User: What surface does this nanobody cover on its target, a bacterial UPF0033 domain-containing protein?

Target: MALKDQTPTETLDVLGRVCPYPLVLTKKQLEKMASGSILKILCDAPASAEDSIPRFAEKQGYEFESVKLEDKGYWELYIKKS

Starting nanobody: EVQLVESGGGLVQPGGSLRLSCAASGFDLYFYFMSWVRQAPGKGLEWIGRIILHGPPDYNPSLKSLVTISRDNSKNTLYLQMNSLRAEDTATYYCARGTDDVDDYGIYGLDYWGQGTTVTVSS

In silico complex, binder last:
């Protein structure tokens, strides 16, 4: 079952934030969450949504999915903390 | 285990240059605010600057002309280049990792510190 189709444990709104703060706030939120939890992130910073956050998730071994909402101008990012 | 080990300190003459290194282990320094801080003998801590991701470093305005922060991600190592050194730059120099708490800045947002490396600027 895809992460985007599951109910997220937490949602983090980082719309309007610029590098590096979307990543910094994502890391801070994940530290509070239990293993197996799903974080949904609302992000409109391209460098964060398409590079720093996905790369961080990959380096940590977390599952990651991205949904770009072209008509709304932002991404929904999903991270499952392992 | 998170570890930071500074090196490259020593005795240098006024006007000289020196590059300090900070080897990080237990984490990927690219994803964290990484700072340099110094403490002159008998003085408080002075924040030098920080770097994170591909963004340019942020510097203490009073030191900006004297220092350059860089890193080598393939070696997981942070650098501090210092030029035109003066006697007042004599200090123990520390590298440190930020806490990711957005309300913490400068020295208050640092949770892992190296042991420091001592730089002495003397004739």
């Amino acid at each position: 079952m895809a992460l985007k189709d599951q109910t997220p444990t937490e949602t983090l709104d980082v719309l309007g934030r610029v590098c590096p703060y979307p990543l910094v706030l994502t890391k801070k939120q994940l530290e509070k969450m239990a293993s197996g939890s799903i974080l949904k992130i609302l992000c409109d910073a391209p460098a964060s949504a398409e590079d720093s956050i996905p790369r961080f998730a990959e380096k940590q071994g977390y599952e990651f999915e991205s949904v770009k909402l072209e008509d709304k101008g932002y991404w929904e990012l999903y991270i499952k903390k392992s | 285990e998170v570890q930071l080990v500074e090196s490259g300190g020593g005795l240098v003459q006024p006007g000289g240059s020196l590059r300090l290194s900070c080897a990080a282990s237990g984490f990927d320094l690219y994803f964290y605010f990484m700072s340099w801080v110094r403490q002159a003998p008998g003085k408080g801590l002075e924040w030098i600057g920080r770097i994170i991701l591909h963004g340019p470093p942020d510097y203490n305005p009073s030191l900006k002309s004297l220092v350059t922060i860089s890193r080598d991600n393939s070696k997981n190592t942070l650098y501090l280049q210092m030029n035109s050194l003066r006697a007042e730059d004599t200090a123990t120099y520390y590298c440190a990792r930020g806490t990711d708490d957005v309300d913490d800045y400068g020295i208050y947002g640092l949770d892992y510190w190296g042991q420091g490396t001592t730089v002495t600027v003397s004739s």

Expert: It covers a mostly helical face, where the target's Pro20, Tyr21, Leu23, Val24, Leu25 and Phe56 form a hydrophobic patch bordered by the basic Lys27, Lys28, Arg55 and Lys59. Numbering runs sequentially along each chain, without an antibody scheme. Every structure and every verdict on binding here is computed, not measured.

User: What does Y30W do to the starting nanobody?

Expert: Tyr30 in CDR1 rests against the target's Arg55. With tryptophan there, the candidate underperforms badly in silico. No reliable binding pose emerges, so its contacts are unknown, but the larger ring may not fit beside that arginine.

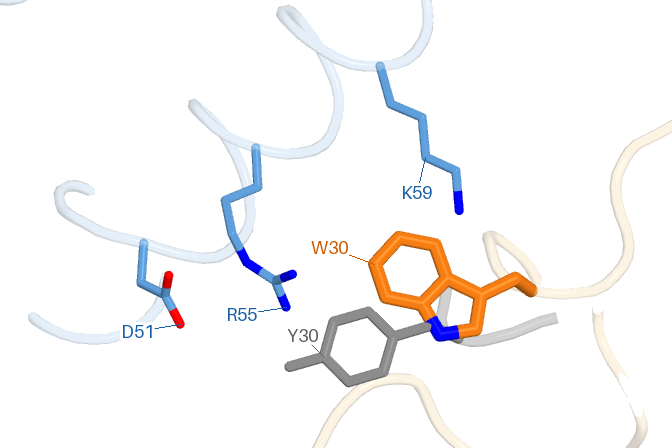
Y30W near the target's Asp51, Arg55 and Lys59, with the old side chain gray, the new one orange and target residues blue. Here and below, any dashes link polar atoms that lie close in one sampled model; the text goes by what most predictions agree on, which may be fewer bonds.

User: How about T99G/G106Y?

Expert: Neither Thr99 nor Gly106, both in CDR3, touches the target consistently. Computed binding goes down, and the nanobody's placement becomes uncertain. Contacts do not explain this, though removing one glycine and adding another could alter the loop's shape.

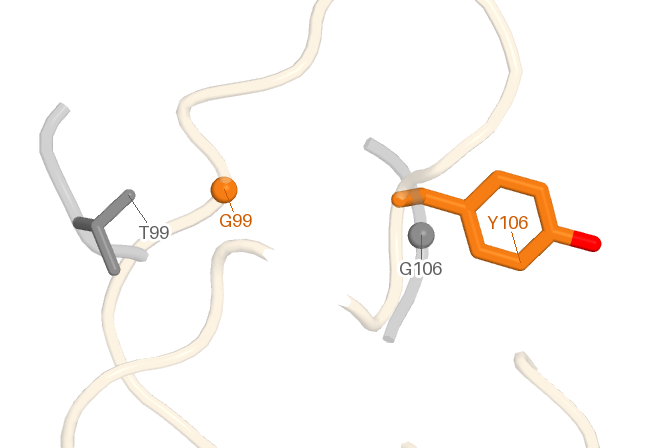
T99G/G106Y laid onto the starting pose, with no target residue close enough to draw.

User: What happens with D28G/D100E?

Expert: Asp28 in CDR1 forms a salt bridge with the target's Lys59. Asp100 in CDR3 forms another with target Lys27, touches Val24 and lies near the like-charged Glu31. The calculation disfavors the pair and gives no dependable pose. Glycine removes one charge and glutamate pushes the other farther out, so either could be responsible.

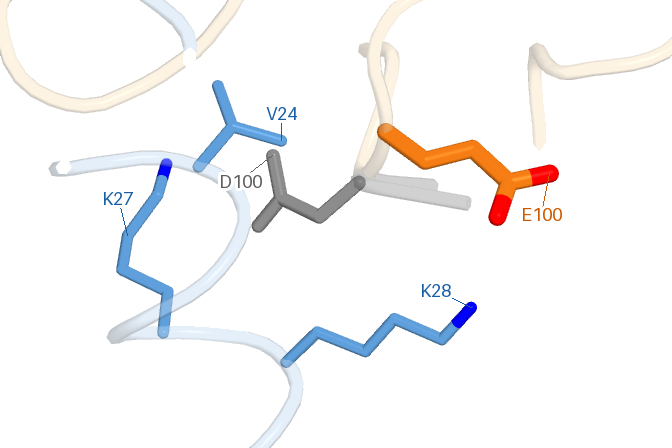
D100E laid onto the starting pose, beside the target's Val24, Lys27 and Lys28.

User: And F33M/V102L?

Expert: Phe33 in CDR1 lies against the target's Pro20, Tyr21 and Val24, while Val102 in CDR3 meets its Tyr21 and Leu25. This candidate is far inferior by the score and cannot be placed with confidence. Both replacements are hydrophobic, which suggests that shape matters too, although their effects cannot be separated.

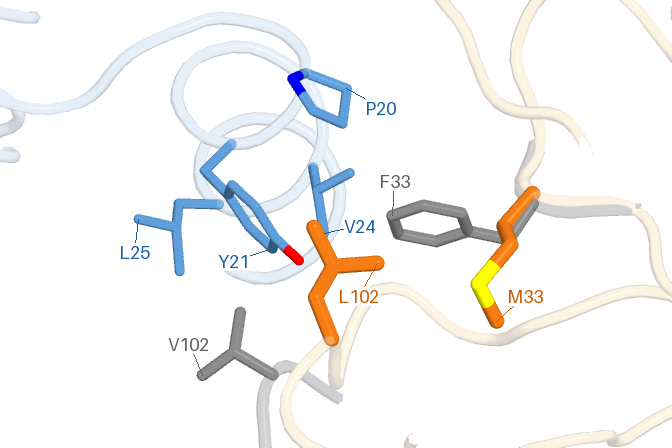
F33M/V102L overlaid on the starting pose, with the target's Pro20, Tyr21, Val24 and Leu25.

User: How does H54W/D100Y fare?

Expert: His54 in CDR2 only grazes the target's Arg55, whereas the binder's Asp100 pairs with target Lys27. Computed binding drops sharply, leaving no trustworthy pose. Tyrosine cannot keep the salt bridge, and either large ring might crowd the interface.

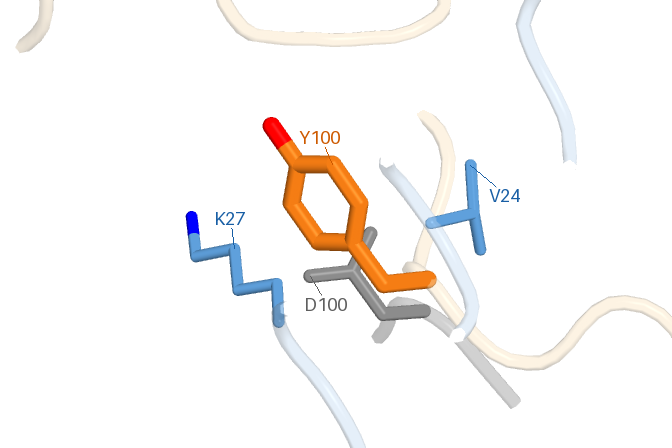
D100Y beside the target's Val24 and Lys27.

User: What about F33E/D100P?

Expert: The binder's Phe33 covers the target's Pro20, Tyr21 and Val24, and Asp100 supplies the charge opposite target Lys27. The candidate is strongly disfavored by the calculation, and its contacts are unresolved. Glutamate would put a charge on a nonpolar surface, while proline removes an acid and constrains the backbone. Both are plausible costs.

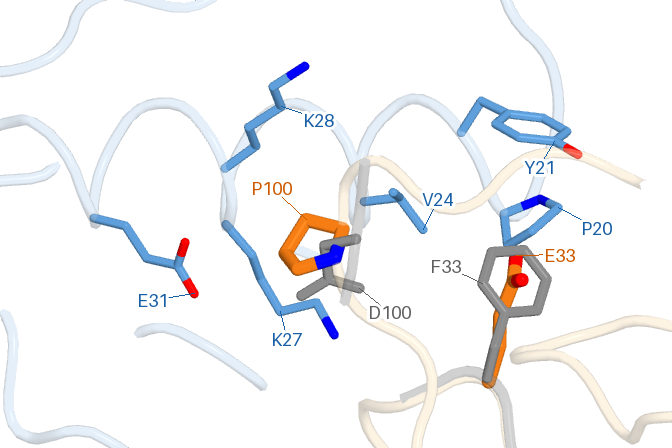
F33E/D100P laid onto the starting pose, among the target's Pro20, Tyr21, Val24, Lys27, Lys28 and Glu31.

User: What comes of F31M/V102M?

Expert: Phe31 in CDR1 nestles among the target's Leu23, Arg55, Phe56 and Lys59, with a backbone hydrogen bond to Lys27. The binder's Val102 touches target Tyr21 and Leu25. This pair underperforms in silico and yields no convincing pose. Flexible methionines may fill these sites less neatly than a flat ring and a branched side chain.

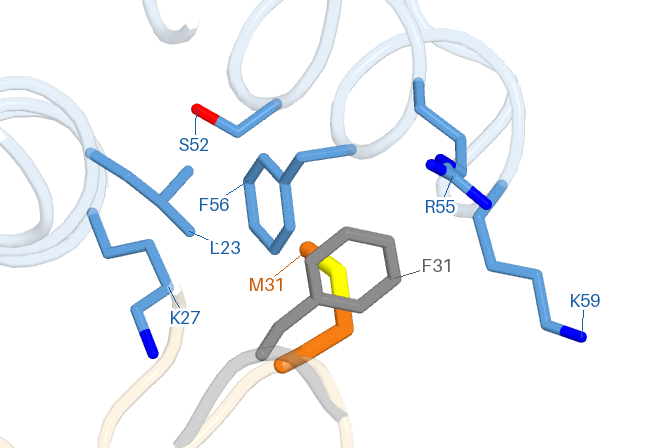
F31M overlaid on the starting pose, with target residues including Leu23, Arg55, Phe56 and Lys59.

User: And F31D alone?

Expert: It replaces the same ring, which lies against the target's Leu23 and Phe56 between Arg55 and Lys59. Computed binding falls steeply, with no settled pose. The nearby positive charges apparently cannot compensate for putting a short acid in a site suited to hydrophobic packing.

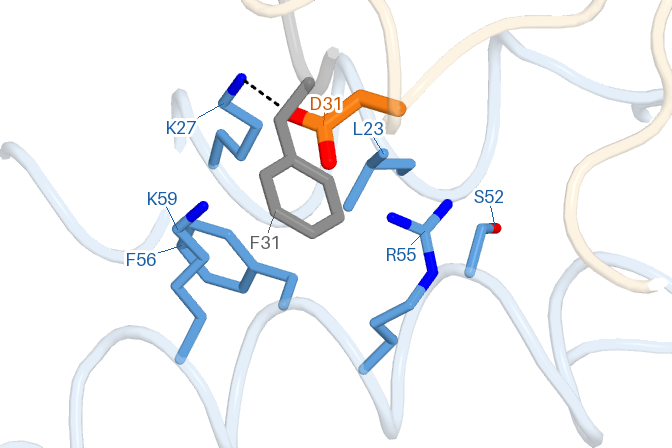
F31D amid the target's Leu23, Lys27, Ser52, Arg55, Phe56 and Lys59.

User: What does V102I do?

Expert: Val102 in CDR3 sits against the target's Tyr21 and Leu25. The isoleucine candidate outperforms the starting design in silico and becomes the current lead, so V102I carries forward. Ile102 touches the same two residues. It keeps valine's branching next to the backbone and adds one carbon, probably filling the space more fully. Leucine and methionine lack that branching, but their candidates each carry another mutation, so the comparison is only suggestive.

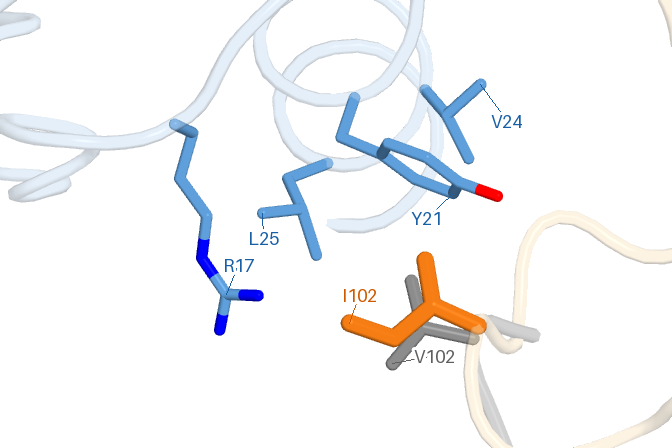
V102I beside the target's Arg17, Tyr21, Val24 and Leu25.

User: How about G55V/D103E?

Expert: Gly55 in CDR2 and Asp103 in CDR3 have no persistent contact with the target. This candidate is far superior by the score, and both mutations join V102I in the current lead. Val55 now reaches the target's Cys19 and Pro20, while Glu103 still has no regular partner. Extending the hydrophobic contact is the likelier explanation, though no candidate isolates either mutation.

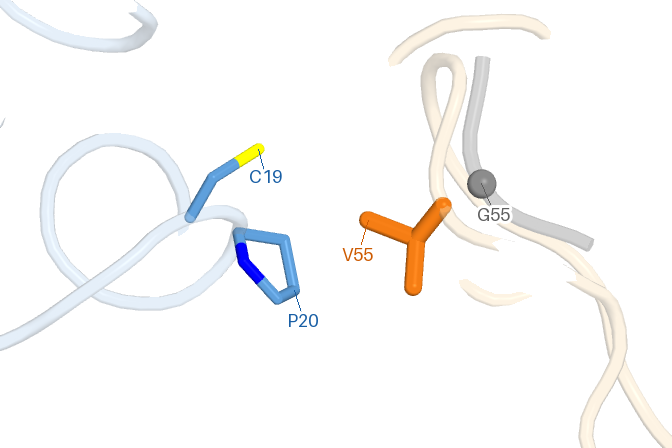
G55V next to the target's Cys19 and Pro20.

User: What happens with Y32A?

Expert: Tyr32 in CDR1 merely brushes the target's Lys27. With alanine, computed binding falls far below that of the current lead, and the pose becomes unreliable. So light a contact does not explain the loss. The ring may instead support the loop that presents the binder's Phe31 and Phe33.

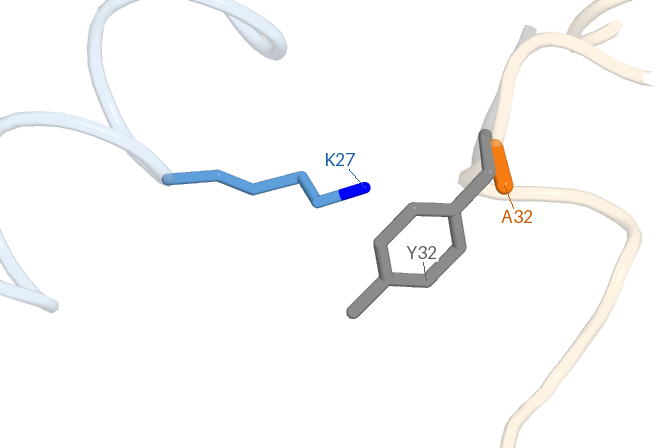
Y32A near the target's Lys27.

User: And I52L/D100S?

Expert: Ile52 in CDR2 leans on the target's Pro20. In the current lead, Asp100 touches target Val24, Lys27 and Lys28 and keeps its salt bridge to Lys27. The calculation heavily disfavors this candidate and finds no clear pose. Serine would ease any repulsion from target Glu31 but forfeit the salt bridge, and leucine might fit the proline differently. Their shares of the loss are unknown.

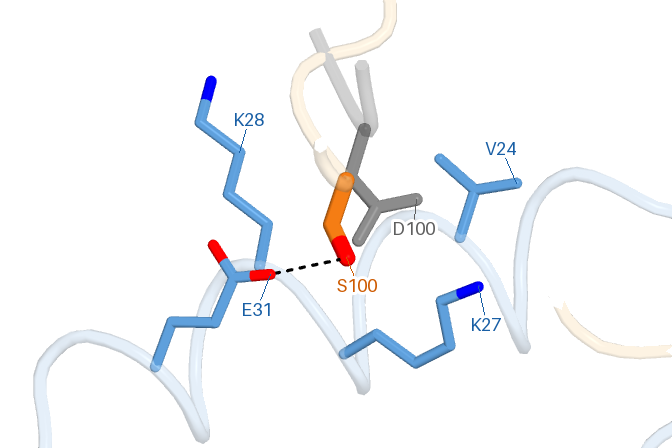
D100S with the target's Val24, Lys27, Lys28 and Glu31.

User: How does L53V/V55M fare?

Expert: In CDR2, Leu53 contacts the target's Pro20, Leu23 and Ser52, and Val55 its Cys19 and Pro20. The candidate underperforms by a wide margin in silico. Val53 retains only Ser52, and Met55 only Pro20. The binder's His54 gains contacts with target Cys19 and Ala47 and a hydrogen bond to Asp51, but these seem not to make up for the lost hydrophobic packing.

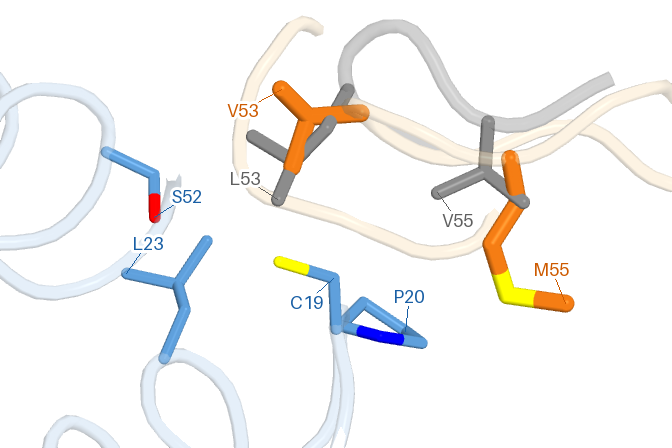
L53V/V55M beside the target's Cys19, Pro20, Leu23 and Ser52.

User: What about V55F?

Expert: The binder's Val55 sits on the target's Cys19 and Pro20. Phenylalanine is much inferior by the score, with no credible pose. This spot may suit a compact hydrophobic group, with glycine too small to reach and larger side chains hard to accommodate.

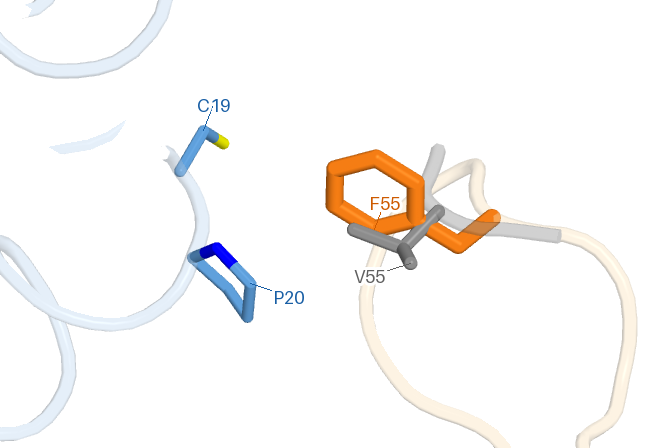
V55F next to the target's Cys19 and Pro20.

User: What does D111E do?

Expert: Asp111 in CDR3 makes no lasting contact with the target. Computed binding is essentially unchanged, and the current lead keeps its aspartate. Glu111 finds no partner either, as might be expected for a conservative swap outside the contact surface. The binder's Asp100 is no longer close to target Glu31, but that brings no evident benefit.

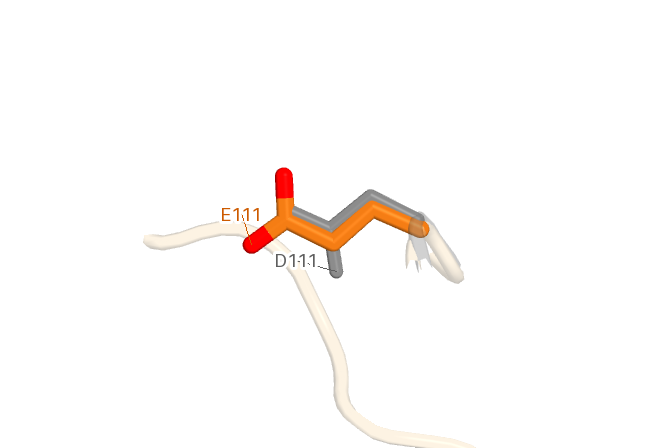
D111E, with no target residue near enough to draw.

User: And F31Y?

Expert: The binder's Phe31 is surrounded by the target's Leu23, Arg55, Phe56 and Lys59. Computed binding goes down sharply with tyrosine, and no firm pose remains. The only addition is a hydroxyl, which may lack room or a hydrogen-bonding partner. Together with the aspartate and methionine candidates, this suggests a site selective for a nonpolar ring.

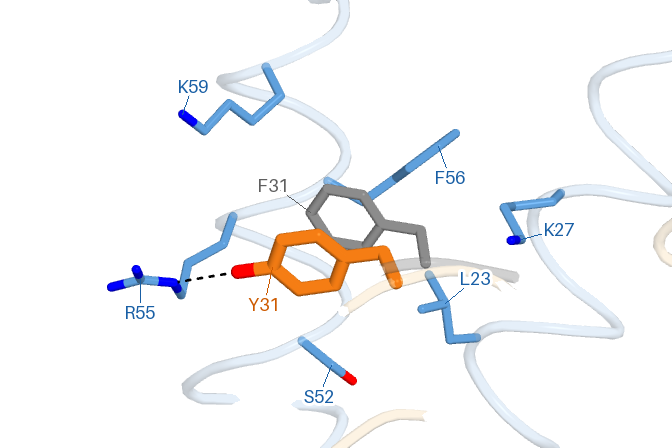
F31Y among the target's Leu23, Lys27, Ser52, Arg55, Phe56 and Lys59.

User: Which design comes out best overall?

Expert: The one carrying G55V/V102I/D103E, which far outperforms the starting nanobody in silico and has a confidently predicted interface.

Its sequence: EVQLVESGGGLVQPGGSLRLSCAASGFDLYFYFMSWVRQAPGKGLEWIGRIILHVPPDYNPSLKSLVTISRDNSKNTLYLQMNSLRAEDTATYYCARGTDDIEDYGIYGLDYWGQGTTVTVSS

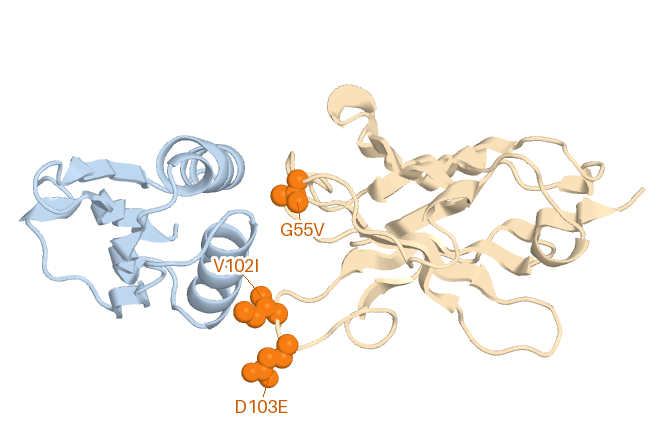
The whole final complex, with the target pale blue, the binder pale orange and the side chains of G55V/V102I/D103E as orange spheres.

User: So what does this target want from a binder?

Expert: The predictions favor closely fitted hydrophobic side chains with acids at the rim. In CDR1, they favor phenylalanine at 31, against the target's Leu23 and Phe56, and at 33, over its Pro20 and Tyr21. In CDR2, Ile52, Leu53 and a compact Val55 gather around target Pro20, with the valine also reaching Cys19. In CDR3, Ile102 covers the target's Tyr21, Val24 and Leu25 in the final model. At the rim, the binder's Asp28 and Asp100 pair with target Lys59 and Lys27 respectively, and its Tyr30 hydrogen-bonds to target Arg55.

Single mutations in the binder argue against polar groups at 31, tryptophan at 30, phenylalanine at 55 and trimming Tyr32 to alanine, despite its slight contact. The predictions also favor keeping Asp28, Phe33, Ile52, Leu53 and Asp100, though that advice is less certain because each changes only alongside another mutation.